# Fitting a minibinder to a bacterial N-acetyltransferase domain

A phenylalanine, its broad aromatic ring flanked in sequence by small alanines, sits on a helix of our target, a bacterial N-acetyltransferase domain-containing protein. What should a 67-residue minibinder offer such a surface?

Target sequence: MSFIIRPFNIDTDIPDTTVLTIELGYPTTEAQITQRMKAIQEAPDYHTFVAVADHKVIGYIGINKQLAWELDDTYFKIQALVVKQEYRKEGVGAALIQHTEAFAIAQGATYLLVNSGNRAERTAAHRFYQNQGFEPKSTGFKKML

Starting binder: NSYQEKVGAKTYNRILLAAALYIKYYRKAKKGDEEGAKKLDEVIKEVKKFTPEELEVFKALLPELSQ

Folding the sequences together gives this model.
């Protein structure tokens, strides 16, 4: 199937992005998504790319550049990867990852990091990321404040 | 994507990586990094093997990945 990958456009992509976010399991509204995306656009080092087929956003990836205290290396963290259910297994997720790899390499980053936190989708998500060259690495800890 | 249809998905991904590496090593070479300059020469040698259509796609990707 044919699709393109381009940067997110707040003027056109909010409706489809809202639907995708609801499909990911996060009830939300267009007003809420607009507010979040405005903040993301203003934040340095945050980037959002979309996959588009038939004039519709069918997937998106949200990433941000990370610095480290102990090394001069930089890396990118994948914070969201969503593909519309009817377009899964069409290579859309892999293409979004490949575009992100190219973007990160061009920016001088040395690796990508993703946290796969959804236990219900853990096996499928792990296999997908391992097929993309990711390795499991660490345990995360969360403390509510 | 029209370029992916023009050259095929496997070839498109190869060109995408070449464009990313070109930008990375060009920036390193510009800063005087000798290893970067050597890697840039390797990327340029690979790009010289591109067909005219592949080179067109490569050039189109450079500004997108540089931002």
């Amino acid at each position: 199937m044919s699709f393109i990958i381009r940067p997110f456009n707040i003027d056109t992509d909010i409706p489809d992005t809202t639907v995708l976010t609801i499909e990911l399991g996060y009830p939300t509204t267009e007003a809420q998504i607009t507010q979040r995306m405005k903040a993301i656009q203003e934040a340095p080092d945050y980037h959002t790319f979309v996959a588009v087929a038939d004039h519709k956003v069918i997937g998106y990836i949200g990433i941000n550049k990370q610095l480290a205290w102990e090394l001069d290396d930089t890396y990118f963290k994948i914070q969201a990867l969503v593909v519309k259910q009817e377009y899964r297994k069409e290579g859309v997720g892999a293409a979004l990852i490949q575009h992100t790899e190219a973007f990160a390499i061009a920016q001088g980053a040395t690796y990508l990091l993703v946290n796969s936190g959804n236990r219900a989708e853990r096996t499928a998500a792990h296999r997908f990321y391992q097929n993309q060259g990711f390795e499991p690495k660490s345990t995360g800890f969360k403390k509510m404040l | 994507n029209s370029y992916q249809e023009k050259v095929g998905a496997k070839t498109y991904n190869r060109i995408l990586l070449a464009a990313a590496l070109y930008i990375k090593y060009y920036r390193k070479a510009k800063k005087g990094d000798e290893e970067g300059a050597k890697k840039l020469d390797e990327v340029i040698k690979e790009v010289k093997k591109f067909t005219p259509e592949e080179l067109e796609v490569f050039k189109a990707l450079l500004p997108e990945l540089s931002q």

All structures and outcomes here come from computation, and none from experiment. Each variant is made from, and compared with, the best design so far. At first that is the starting binder, which has no reliably predicted position on the target.

## p.Lys24Arg + p.Leu65Val

What happens when binder helix 2 trades lysine for arginine and helix 4 trades leucine for the shorter valine?

Result: Predicted binding is reduced. Neither design is placed with confidence, so contacts cannot explain the loss.

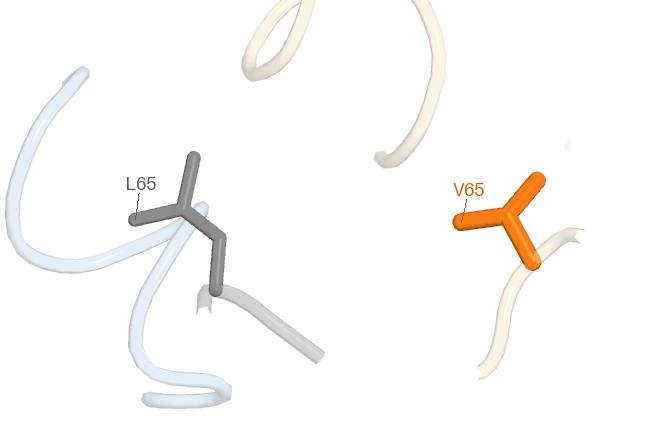
Close-up of p.Leu65Val with the old binder laid onto the new pose, old side chain gray and new orange; target residues, blue elsewhere, are too distant to draw. In every panel, a dashed line is a polar contact in that particular model; a bond that most other predictions lack is treated as absent in the text.

## p.Glu5Ser

Does it matter if a glutamate in binder helix 1 becomes a small, neutral serine?

Result: Predicted binding is essentially unchanged. The new serine only grazes target Ser2, and the swap is set aside.

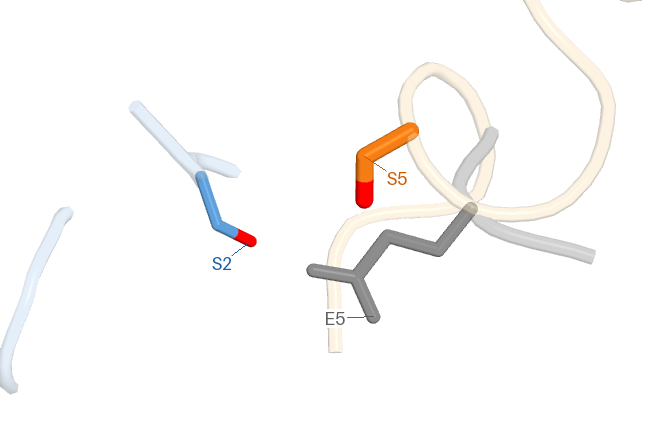
The p.Glu5Ser swap beside target Ser2.

## p.Arg27Met

What if a charged arginine in binder helix 2 gives way to nonpolar methionine?

Result: The variant is neither a better nor a poorer predicted binder. Methionine finds no lasting partner on the target, and the arginine stays.

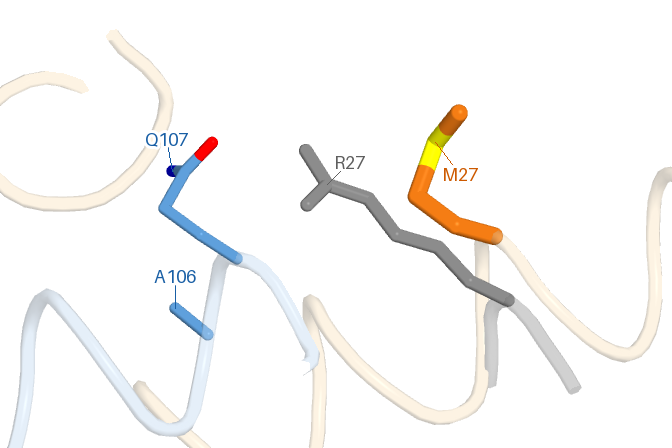
The p.Arg27Met swap with target Ala106 and Gln107.

## p.Glu5Gln + p.Ile23Met

How does the binder fare with a charge removed from helix 1 and a flexible methionine in helix 2?

Result: It is a poorer predicted binder. With placement uncertain before and after, no contact accounts for this. The starting sequence remains the best design so far.

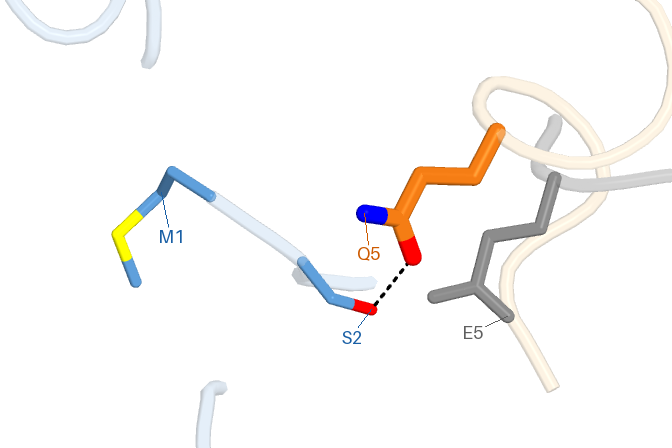
The p.Glu5Gln swap with target Met1 and Ser2.

## p.Ala20Gly

What comes of removing a single methyl group from binder helix 2?

Result: Predicted binding is improved, and the swap is carried forward. The binder now has a discernible pose, with Gly20 just brushing target Ala102, Ile105 and Ala106. Glycine usually costs a helix stability, but here the missing side chain may let the binder and target helices approach more closely.

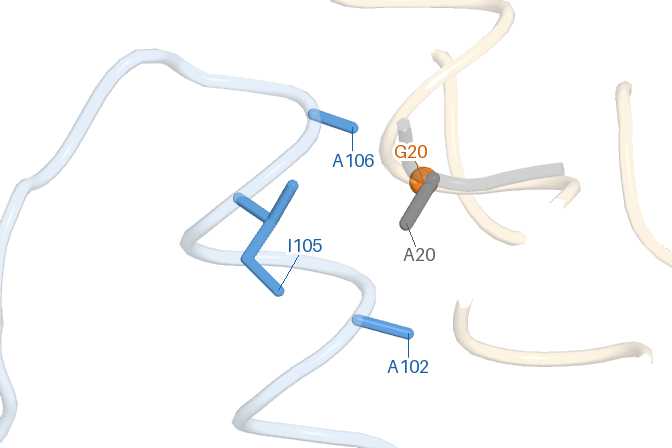
The p.Ala20Gly swap with target Ala102, Ile105 and Ala106.

## p.Asn1Thr + p.Ile23Leu

Suppose the binder begins with threonine, and an isoleucine in helix 2 becomes its isomer, leucine. What changes?

Result: Predicted binding stays about level, and neither swap is kept. Leucine rests against target Ala106 as isoleucine does, while threonine gives up a faint touch on target Ser2. Binder Ser2 also loses its hydrogen bond to the target Phe3 backbone, and binder Asn13 its contact with target Gln98, at no evident net cost.

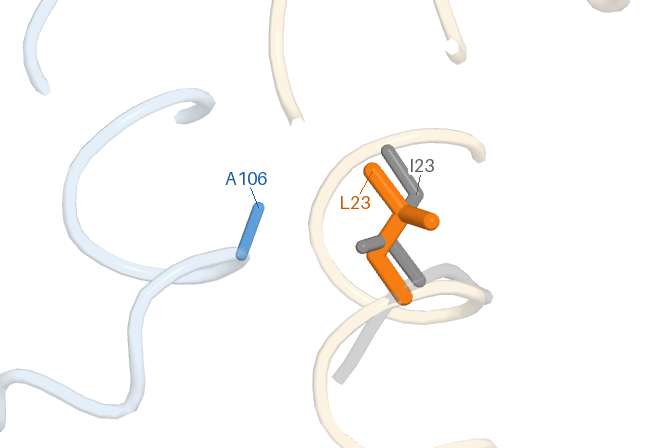
The p.Ile23Leu swap beside target Ala106.

## p.Ser2Leu + p.Leu65Ala

What if the binder gains a leucine in its opening loop and loses one from helix 4?

Result: Predicted binding is sharply reduced, and the pose becomes uncertain. Beforehand, binder Ser2 hydrogen-bonds with target Ser2 and the Phe3 backbone, while binder Leu65 lies against target His99, Ala102 and Phe103. Losing serine's hydroxyl, leucine's nonpolar bulk, or both could explain the drop.

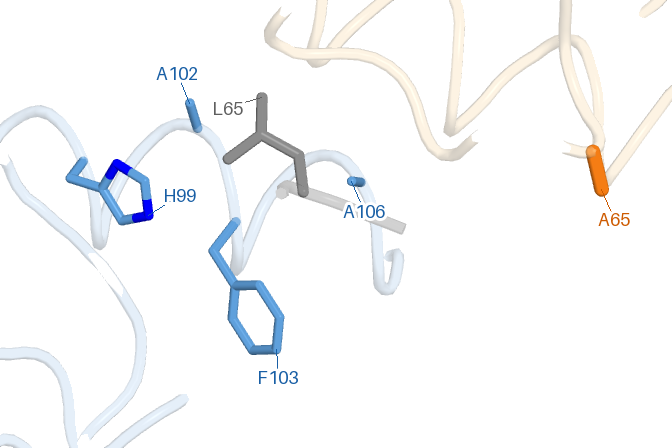
The p.Leu65Ala swap, laid onto the earlier design's pose, with target His99, Ala102, Phe103 and Ala106.

## p.Ser2Asn + p.Gln4Arg

And if that loop serine becomes asparagine, with an arginine nearby in binder helix 1?

Result: This is a far better predicted binder, and both swaps are kept. Binder Asn2 hydrogen-bonds to target Ser2, a job serine does through its backbone, and nestles against target Ile4. Binder Arg4 leans on target Phe3, where glutamine only skims Phe3 and Ala95. Serine's contacts with target Phe3 go, as does binder Glu5's packing against target Ser2. A closer fit along the target's first residues plausibly explains the gain, though neither swap can be credited alone.

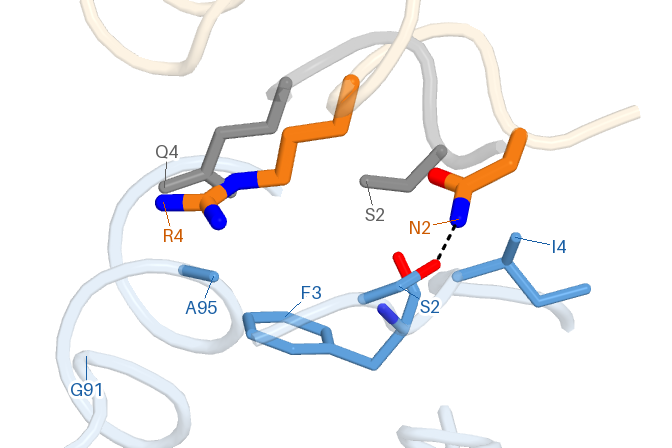
The p.Ser2Asn + p.Gln4Arg swaps with target Ser2, Phe3, Ile4, Gly91 and Ala95.

## p.Ile23Tyr + p.Lys24Val

How does binder helix 2 take a large aromatic ring beside a short, branched valine?

Result: The variant is a much poorer predicted binder, with no dependable placement. In the best design so far, binder Ile23 meets target Ala106 and binder Lys24 lies along target Ile105. Tyrosine may crowd the interface, or valine may lack the reach of lysine's hydrocarbon stem.

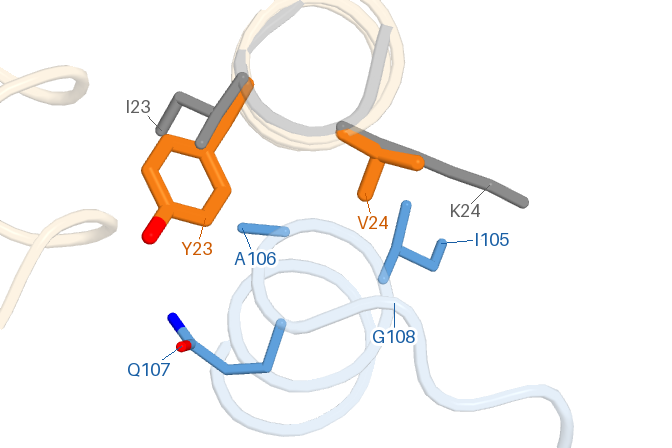
The p.Ile23Tyr + p.Lys24Val swaps, laid onto the earlier design's pose, with target Ile105, Ala106, Gln107 and Gly108.

## p.Asn2Trp + p.Gly20Val

What follows from adding hydrophobic bulk to both the binder's opening loop and helix 2?

Result: Predicted binding is greatly reduced, and no clear pose survives. Tryptophan lacks the amide with which binder Asn2 bonds to target Ser2. Valine needs room where binder Gly20 approaches target Ala102, Ile105 and Ala106, and might wedge the helices apart. Either could be responsible.

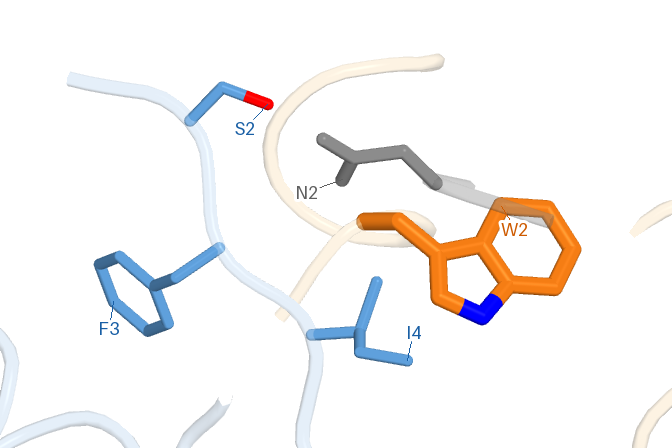
The p.Asn2Trp swap, laid onto the earlier design's pose, with target Ser2, Phe3 and Ile4.

## p.Leu65Phe

What does an aromatic ring do in place of leucine in binder helix 4?

Result: It makes a far poorer predicted binder. Leucine sits against target Ala102 and Phe103, its backbone hydrogen-bonded to target Gln107, whereas phenylalanine holds no steady contact. Even binder Asn2 loses its grip on target Ser2 and Ile4. This lone swap suggests that shape matters at position 65, beyond simply being hydrophobic.

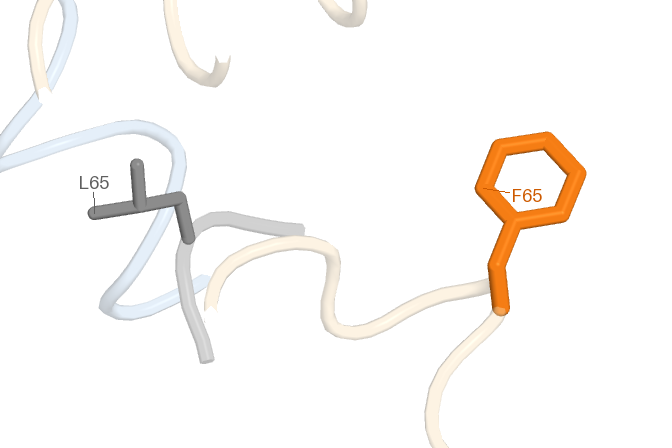
The p.Leu65Phe swap, with the old binder laid onto the new pose and no target residue near enough to draw.

## p.Leu16Arg + p.Arg27Phe

What if binder helix 2 gains an arginine at one position and trades another for phenylalanine?

Result: Predicted binding is steeply reduced, leaving the placement in doubt. Before the swaps, binder Leu16 presses on target Gln98 and Ala102, and binder Arg27 hydrogen-bonds to the target Ala106 backbone. The new arginine may bury a charge, and phenylalanine's ring cannot donate that bond; their effects cannot be separated.

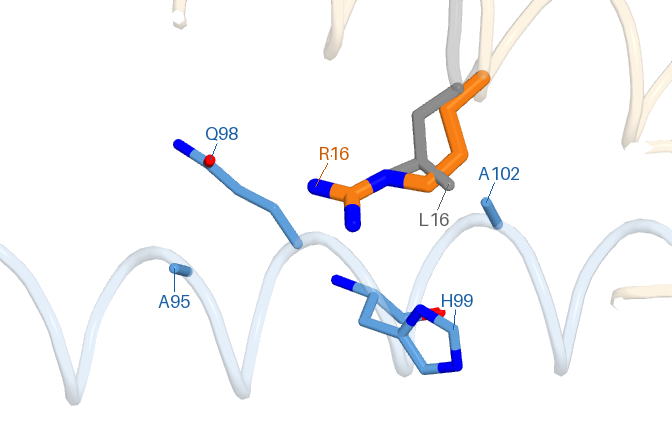
The p.Leu16Arg swap with target Ala95, Gln98, His99 and Ala102.

## p.Asp33Ser

What is the effect of removing a negative charge from a binder loop?

Result: Predicted binding is effectively unchanged. Neither aspartate nor serine engages the target consistently, and the swap is not kept.

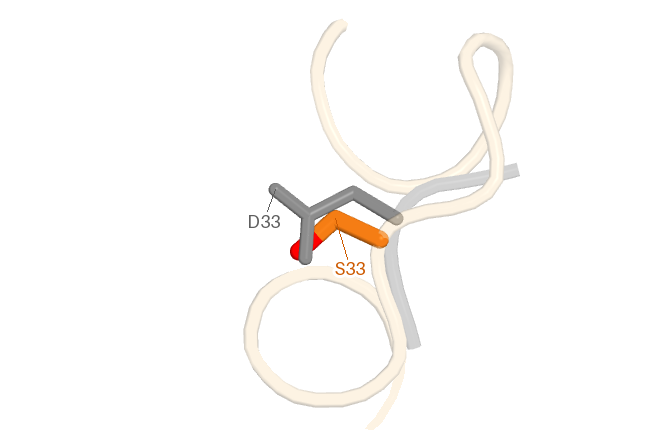
The p.Asp33Ser swap, with no target residue near enough to draw.

## p.Leu17Arg + p.Lys59Asn

Suppose binder helix 2 gains a positive charge while helix 4 loses one. What do you expect?

Result: The variant is a better predicted binder and becomes the best design so far. Binder Arg17 lightly touches target Ala102 and Ile105, where leucine brushes only Ile105. Binder position 59 has no stable contact either way. Elsewhere, binder Arg27 gains a hydrogen bond to target Gln107, so the benefit may be indirect, and could come from either swap.

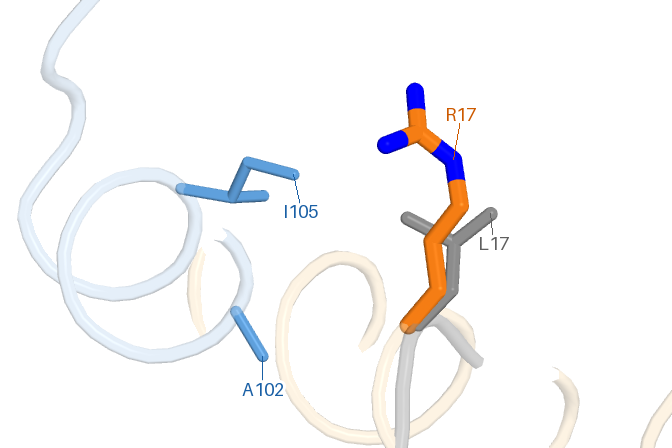
The p.Leu17Arg swap with target Ala102 and Ile105.

## p.Leu16Met + p.Arg17Leu

What happens if binder position 17 returns to leucine while its helix 2 neighbor becomes methionine?

Result: Predicted binding is reduced. Methionine keeps leucine's contacts with target Gln98 and Ala102 and adds His99, while binder position 17 loses its slight touch on target Ala102. Methionine's flexibility or the loss of arginine may be costly, but the contacts do not settle it.

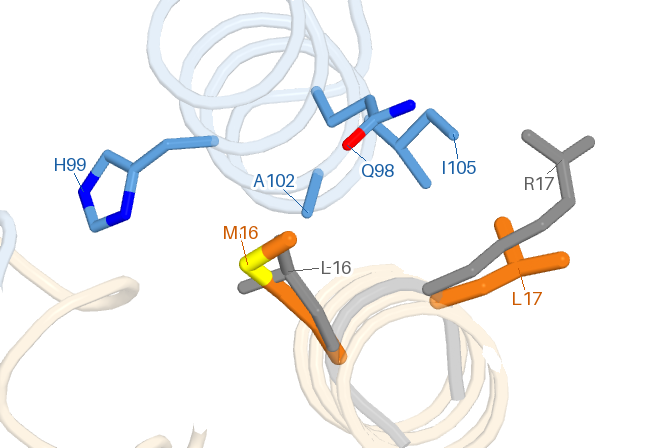
The p.Leu16Met + p.Arg17Leu swaps with target Gln98, His99, Ala102 and Ile105.

## p.Asn2His + p.Leu65Arg

How about histidine in the binder's opening loop and arginine in helix 4?

Result: This is a far poorer predicted binder, without a trustworthy pose. Histidine may not reproduce binder Asn2's hydrogen bonds to target Ser2 and the Phe3 backbone. Arginine's long, charged side chain probably also fits badly where leucine meets nonpolar target Ala102 and Phe103.

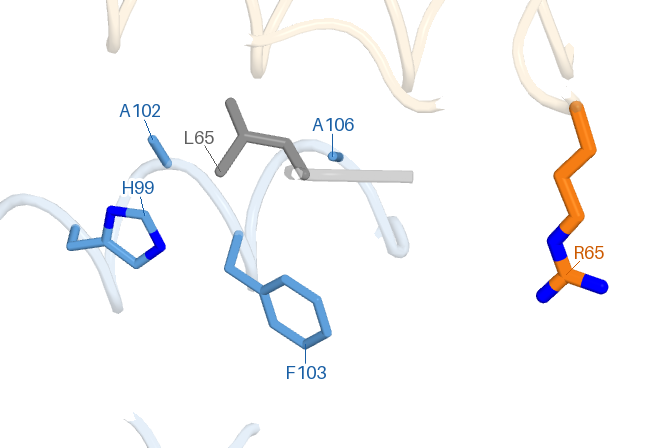
The p.Leu65Arg swap, laid onto the earlier design's pose, with target His99, Ala102, Phe103 and Ala106.

## p.Ser2Asn + p.Gln4Arg + p.Leu17Arg + p.Ala20Gly + p.Lys59Asn

The overall best design carries these swaps. It is a far better predicted binder than the start, with a confidently modelled interface.

Final binder: NNYREKVGAKTYNRILRAAGLYIKYYRKAKKGDEEGAKKLDEVIKEVKKFTPEELEVFNALLPELSQ

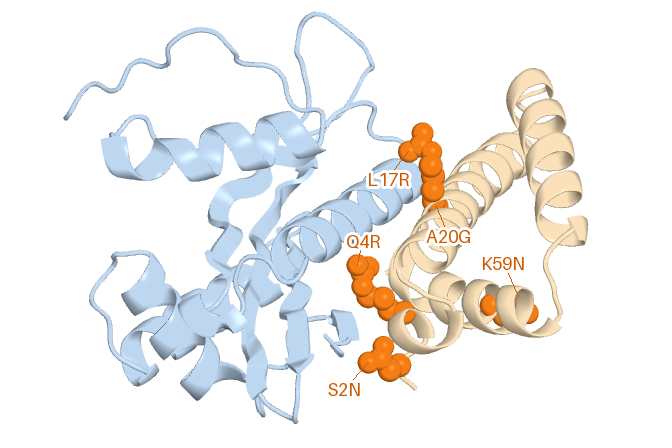
The whole final complex, target pale blue and binder pale orange, with side chains that differ from the start as orange spheres.

So what does this target want? Along its helix, the predictions favor aliphatic surfaces: binder Leu16 against target Gln98 and Ala102, binder Leu21 and Lys24 against target Ile105, binder Ile23 (or leucine) against target Ala106, and binder Leu65 against target Ala102 and Phe103. Amid these, glycine is favored over alanine at binder position 20. Binder Arg17 and Asn59 are favored as a pair, despite little direct contact.

Around that core, the favored design is polar. Binder Asn13 hydrogen-bonds to target Gln98, and binder Arg27 to target Gln107 and the Ala106 backbone. Binder Asn2, Arg4 and Glu5 hold the target's Ser2 to Ile4 stretch, while binder Glu64 rests on target Pro7.

The predictions argue most clearly against phenylalanine at binder position 65. More tentatively, since the swaps come in pairs, they disfavor the other replacements tried for Leu65, bulky leucine or rings at position 2, arginine or methionine at 16, valine at 20 or 24, tyrosine or methionine at 23, and phenylalanine at 27.